Client: The target is a DUF1858 domain-containing protein from Desulfobacter: MTDKSENSSSTGAIEPGMTVLDIVSTYSATQEVFKRWDDKAGECICCNALFEPLETVSEKYNLDLSALVQELKKAADNCRNRINP

The starting nanobody, numbered sequentially along its chain, is: QVQLVESGGGSVQAGGSLRLSCAASGRTDHIFLMAWFRQAPGKERENVAVIFVATGIEYYAESVKGRFTISRDNAKNTVYLQMNSLKPEDTAVYYCAAIDVYYDSYGYLKQVLYWGQGTQVTVSS

Folding the sequences together gives this model.
């Protein structure tokens, strides 16, 4: 049953309070974004912070949260735009 | 429910190789990722490797990168961990994990983590 509770993850909005898992399970294209950001973090984000909110991830690894959110949003938008041309 | 069964653990000398297997059974249609974790005596359980089922994207802990390879057989719902160039510090109980992602009867997105029983890997110097 698809429904309105997925609004927190299905609207194409990516928010700092979402966990890494929330994001990568909703938008598969975001998996590659996290892989690229592993270099900046110094370790595997999806391995070590999968259940953490992006806010926590940015603090833990001293990452630019707004830049990370923007890249995640861009990946999510590209995925949707390509599914049904 | 998802059940995970590990196999392939054992004892090996440093520099050797082992291949772990983890077979998933039950309601496996919604498994989103599978992973290997390990726990050495007196230490916290740590992630070793992750594979995303649909995309096949792999992630590795830095301590195993280049030595361990995670892979998956979709037809059997089985994930493997090929461990090469083993070191004494790789000695641990290795656990398979899976995350199931589905919508419940109320329409809420649920993320459920399942664990296997663990398999011992011992690397002697």
């Amino acid at each position: 049953m698809t429904d309105k509770s997925e609004n927190s993850s299905s609207t194409g909005a990516i928010e700092p309070g979402m966990t890494v898992l929330d994001i990568v399970s909703t938008y598969s294209a975001t998996q590659e974004v996290f892989k690229r950001w592993d270099d900046k973090a110094g370790e595997c984000i999806c391995c070590n912070a999968l259940f953490e909110p992006l806010e926590t991830v940015s603090e833990k690894y001293n990452l630019d949260l707004s830049a990370l959110v923007q890249e995640l949003k861009k990946a999510a938008d590209n995925c949707r735009n390509r599914i049904n041309p | 429910q998802v059940q995970l069964v590990e196999s392939g653990g054992g004892s090996v000398q440093a520099g050797g190789s082992l291949r772990l297997s983890c077979a998933a059974s039950g309601r496996t249609d919604h498994i989103f990722l599978m992973a290997w974790f390990r726990q050495a005596p007196g230490k916290e359980r740590e992630n070793v490797a992750v594979i995303f089922v649909a995309t096949g994207i792999e992630y590795y802990a830095e301590s195993v990168k280049g030595r361990f390879t995670i892979s998956r057989d979709n037809a059997k719902n089985t994930v493997y961990l090929q461990m090469n160039s083993l070191k004494p510090e790789d000695t641990a109980v290795y656990y398979c994990a899976a995350i199931d992602v589905y919508y419940d009867s109320y329409g809420y997105l649920k993320q459920v983590l399942y664990w296997g029983q663990g398999t011992q890997v011992t690397v002697s110097s």

Consultant: The structures and binding outcomes here are all predictions, with no experimental measurements behind them.

Client: What does F32Y do in the binder's CDR1?

Consultant: It underperforms the starting design in silico. F32 rests against the target's helical residues L21, V24 and S25, whereas the tyrosine variant has no reliable pose. The added hydroxyl may be hard to accommodate on this largely nonpolar patch.

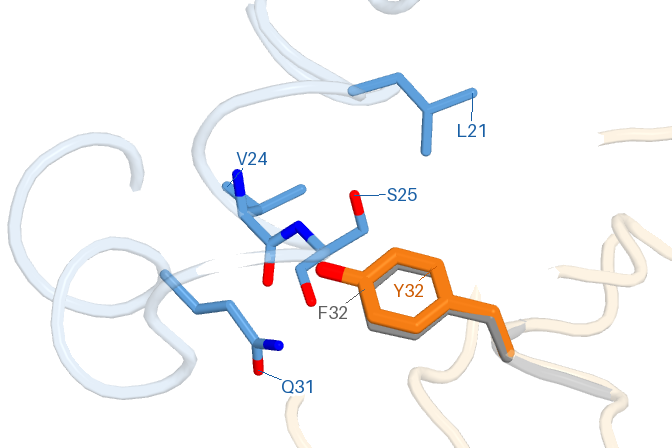
F32Y overlaid on the earlier pose near L21, V24, S25 and Q31, with the old side chain gray, the new one orange and target residues blue. These views use one predicted model apiece and draw its polar contacts as dashes; only those that persist from model to model count as bonds in the text.

Client: And T55H, in CDR2?

Consultant: That design is predicted to bind worse. T55 hydrogen-bonds to the target's Q31, and with histidine the complex cannot be modelled confidently. Histidine can form hydrogen bonds too, but its ring probably cannot match the placement of threonine's compact hydroxyl.

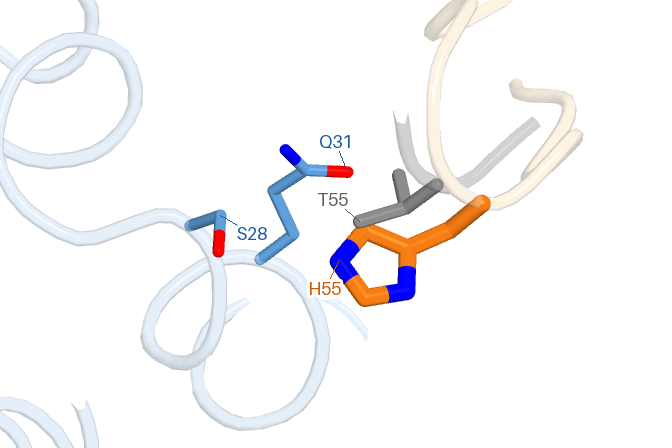
T55H with target residues S28 and Q31.

Client: How does I99T fare in CDR3?

Consultant: It is inferior by the score. I99 sits against the target's L21 and F51, a hydrophobic pair contributed by a helix and a loop. The variant's pose is uncertain, but a shorter, more polar threonine would presumably cover them less well.

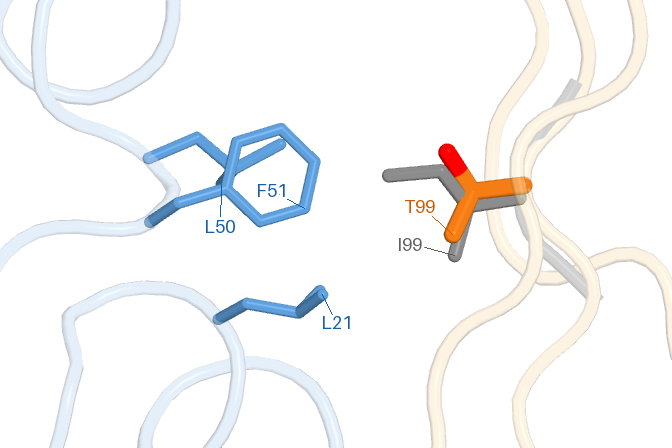
I99T with target residues L21, L50 and F51.

Client: What about Y108R, also in CDR3?

Consultant: This substitution is predicted to be helpful, and the design becomes the reference, the best so far and the base for further changes. Neither tyrosine nor arginine keeps a consistent contact with the target here, so the contacts do not explain the gain.

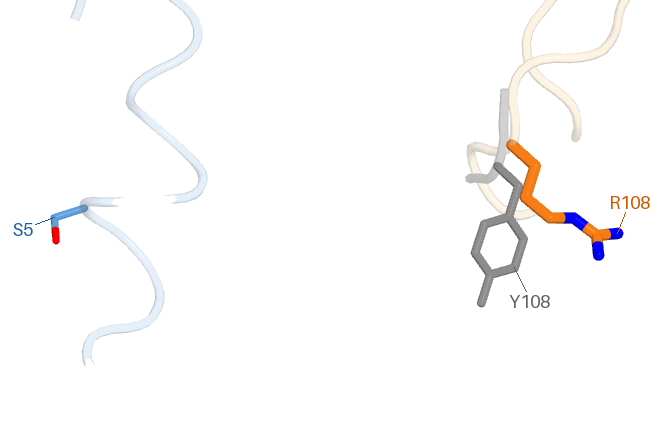
Y108R with target residue S5.

Client: What happens with I99F?

Consultant: It is predicted to bind far more weakly than the reference. Isoleucine's packing against the target's L21 and F51 gives way to an unreliable pose. Phenylalanine is hydrophobic too, so the site seems to care about size and shape as well.

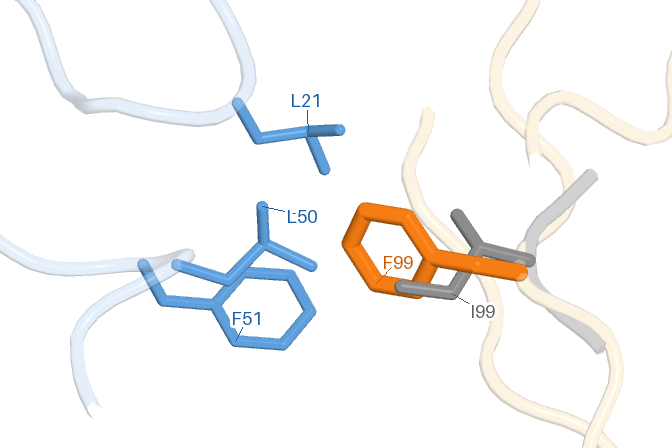
I99F overlaid on the earlier pose near target residues L21, L50 and F51.

Client: How does F32K compare?

Consultant: It underperforms by a wide margin in silico, and no dependable binding arrangement emerges. Lysine would bring a charge to where phenylalanine meets the target's L21, V24 and S25, none of which can neutralize it.

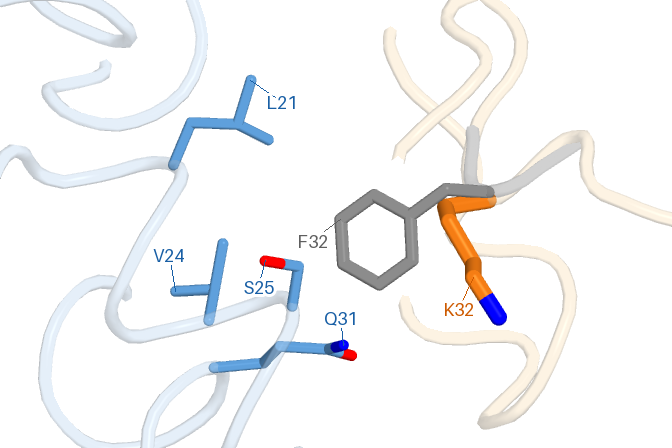
F32K overlaid on the earlier pose near target residues L21, V24, S25 and Q31.

Client: And F32H?

Consultant: Binding is predicted to be much worse, again with an uncertain pose. Histidine keeps a flat ring but adds polar nitrogens, so a ring alone appears insufficient for the target's patch around L21 and V24.

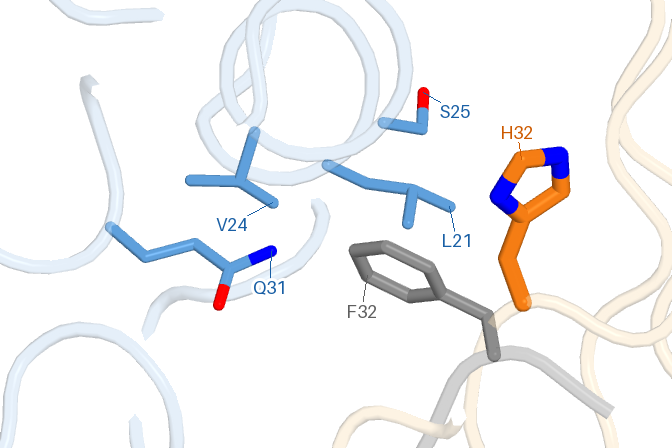
F32H with target residues L21, V24, S25 and Q31.

Client: What does I99Y do?

Consultant: The design is far inferior by the score. As with phenylalanine, the model finds no convincing placement to replace isoleucine's fit against the target's L21 and F51. Both aromatic rings fare badly, which points to their bulk or flatness more than to tyrosine's hydroxyl.

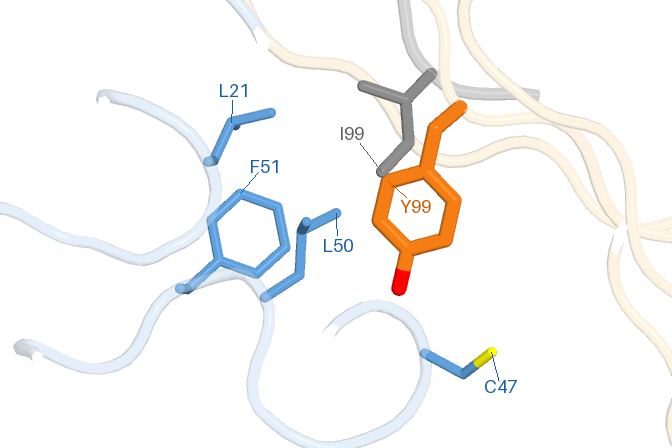
I99Y with target residues L21, C47, L50 and F51.

Client: What about Q111S, in CDR3?

Consultant: It is predicted to be harmful. Q111 lies against the target's L21 and hydrogen-bonds to D22, while serine only grazes L21 and F51. The binder's V101 also loses its packing on the target's S25. Glutamine's length probably lets it cover a nonpolar side chain and still reach an acidic partner.

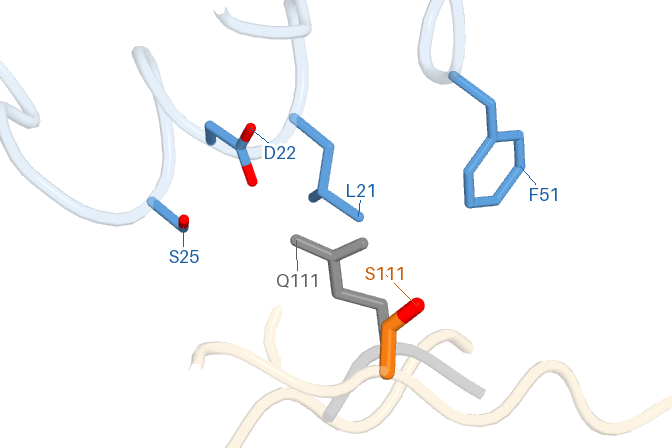
Q111S with target residues L21, D22, S25 and F51.

Client: How does V101A fare in the same loop?

Consultant: It outperforms the reference by a large margin in silico and takes its place, with Y108R retained. Valine presses against the target's S25, whereas alanine only brushes it, and the binder's F52 loses its contact with the target's C46. Those losses do not explain the gain, though a smaller side chain might let CDR3 settle more comfortably beside the helix.

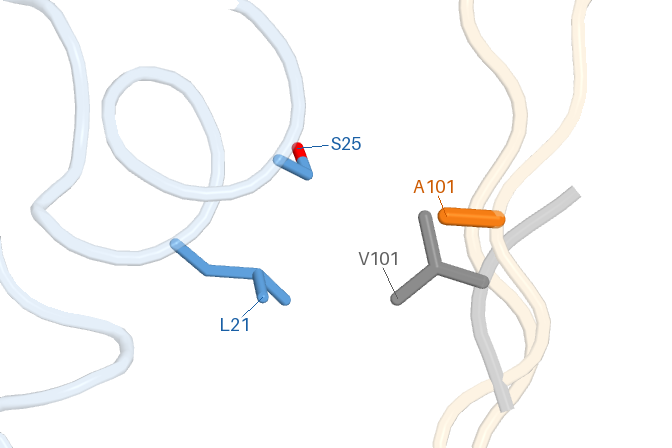
V101A with target residues L21 and S25.

Client: What happens with I57D in CDR2?

Consultant: Predicted binding is much weaker. I57 lies along the target's helical Q31 and E32, and the aspartate variant has no trustworthy pose. Although those target residues are polar, their side chains have carbon stretches that isoleucine can cover. Aspartate likely gives up that packing while placing a negative charge beside E32.

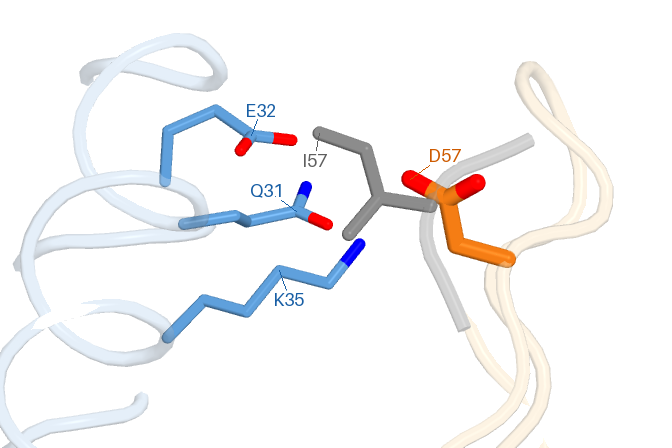
I57D with target residues Q31, E32 and K35.

Client: And Y103R, in CDR3?

Consultant: This one is predicted to be very harmful. Tyrosine and arginine both make only glancing contact with the target's T26, so little changes locally. Elsewhere, the binder's Y59 loses the packing on F34 and the hydrogen bond to the K35 backbone that it has in the reference. The cost may therefore be indirect, through a shift in how the binder sits.

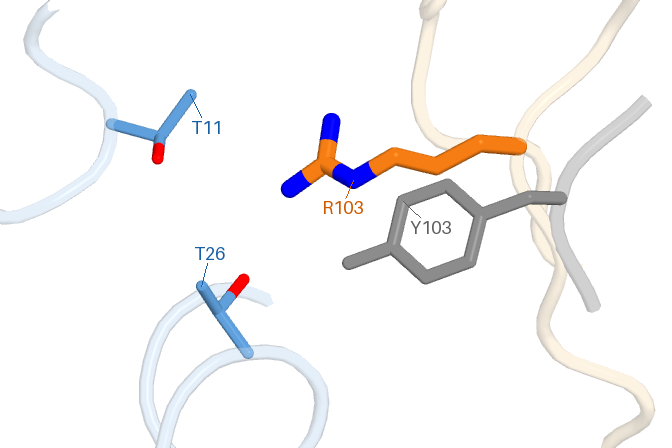
Y103R with target residues T11 and T26.

Client: How does F32Q compare?

Consultant: By the score it is far inferior. Phenylalanine's contacts with the target's L21, V24 and S25 give way to a pose too uncertain to interpret. Glutamine is uncharged, which suggests that polarity is unwelcome here even without a charge.

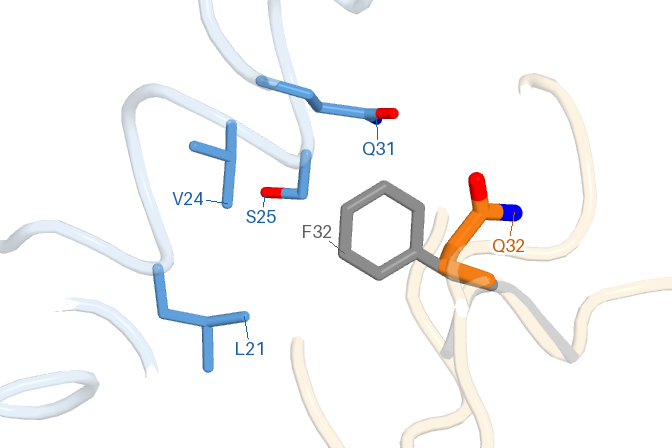
F32Q overlaid on the earlier pose near target residues L21, V24, S25 and Q31.

Client: What does F32I do?

Consultant: It is predicted to bind more tightly, and it joins Y108R and V101A in the new reference. Isoleucine keeps the contact with the target's S25, gives up L21 and V24, and meets I83 in a loop near the target's C-terminus. Since tyrosine, lysine, histidine and glutamine all underperform, the position seems to want a wholly nonpolar side chain, which need not be aromatic.

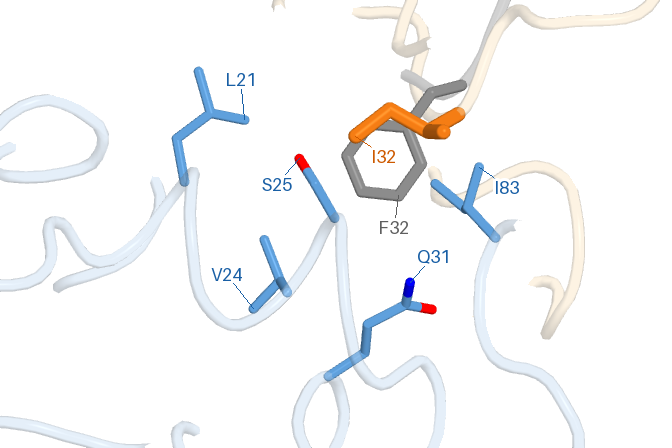
F32I with target residues L21, V24, S25, Q31 and I83.

Client: What about E58T, in CDR2?

Consultant: It is predicted to be harmless but brings no clear gain, so the reference keeps E58. Both residues hydrogen-bond to the target's K35 through their own backbone, which plausibly explains why exchanging the side chain matters so little.

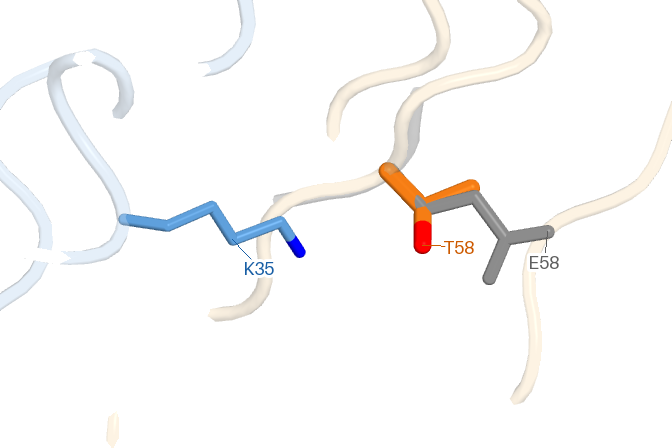
E58T with target residue K35.

Client: And Y59I, next to it?

Consultant: That design falls far below the reference in silico. Y59 hydrogen-bonds to the target's backbone at Q31, F34 and K35, and nestles against F34, K35, C44 and C46. Isoleucine keeps only the cysteine contacts. Without tyrosine's reach and hydroxyl, it apparently cannot bridge the target's helix and cysteine-rich loop.

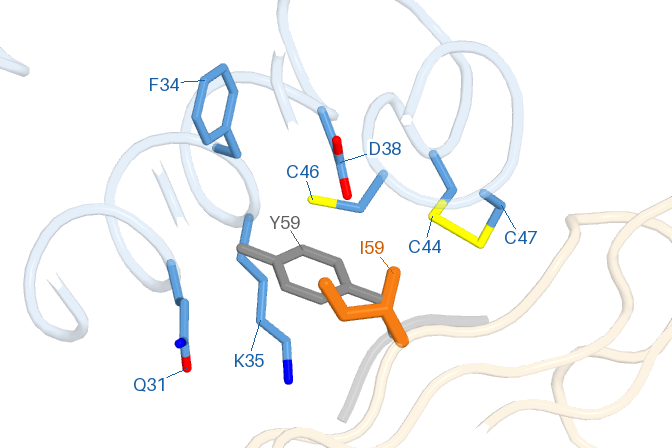
Y59I with target residues Q31, F34, K35, D38, C44, C46 and C47.

Client: How does I57V fare?

Consultant: It is predicted to bind much worse. Valine touches the same target residues as isoleucine, Q31 and E32, so the contacts do not account for the size of the drop. Isoleucine's extra carbon may simply give a closer fit.

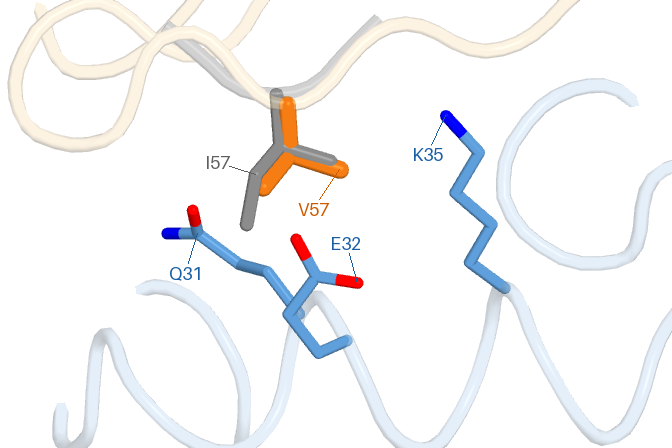
I57V with target residues Q31, E32 and K35.

Client: Which design is best overall?

Consultant: The one carrying F32I, V101A and Y108R. It is predicted to bind far better than the start, and its interface is modelled with confidence. Its sequence is: QVQLVESGGGSVQAGGSLRLSCAASGRTDHIILMAWFRQAPGKERENVAVIFVATGIEYYAESVKGRFTISRDNAKNTVYLQMNSLKPEDTAVYYCAAIDAYYDSYGRLKQVLYWGQGTQVTVSS

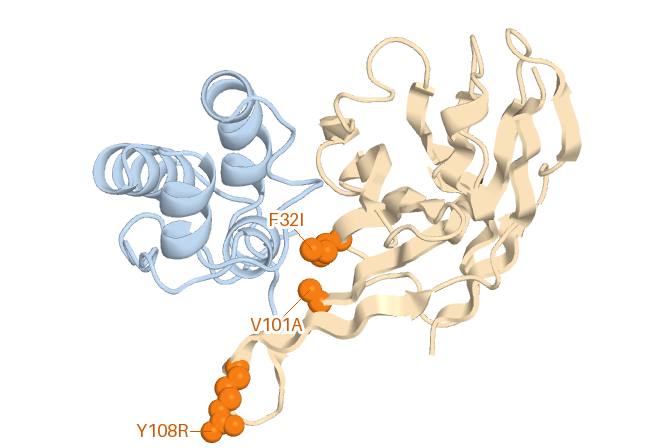
The whole final complex, with the target pale blue, the binder pale orange and side chains that differ from the start shown as orange spheres.

Client: What does this target want from a binder?

Consultant: The predictions favor closely fitted nonpolar side chains alongside well-placed hydrogen bonds. In CDR2, that means tyrosine at 59 to link the target's helix backbone with C44 and C46, isoleucine at 57 against Q31 and E32, and a compact threonine at 55 to bond with Q31. Position 58 works through its backbone and accepts glutamate or threonine. The binder's F52 also meets V24 and Q31, and its framework N47 meets the target's C47, though neither is varied here.

In CDR1, the predictions favor isoleucine at 32, against the target's S25 and I83. In CDR3, they favor isoleucine at 99 for L21 and F51, glutamine at 111 to reach D22, a small alanine at 101, and tyrosine at 103, which rests on the target's P85 in the final model. Arginine is preferred to tyrosine at 108, for reasons the contacts leave open.

They argue against polar or charged groups at 32, aromatic rings or threonine at 99, histidine at 55 and arginine at 103. They also disfavor shorter side chains at 57, 59 and 111, even a change as modest as I57V.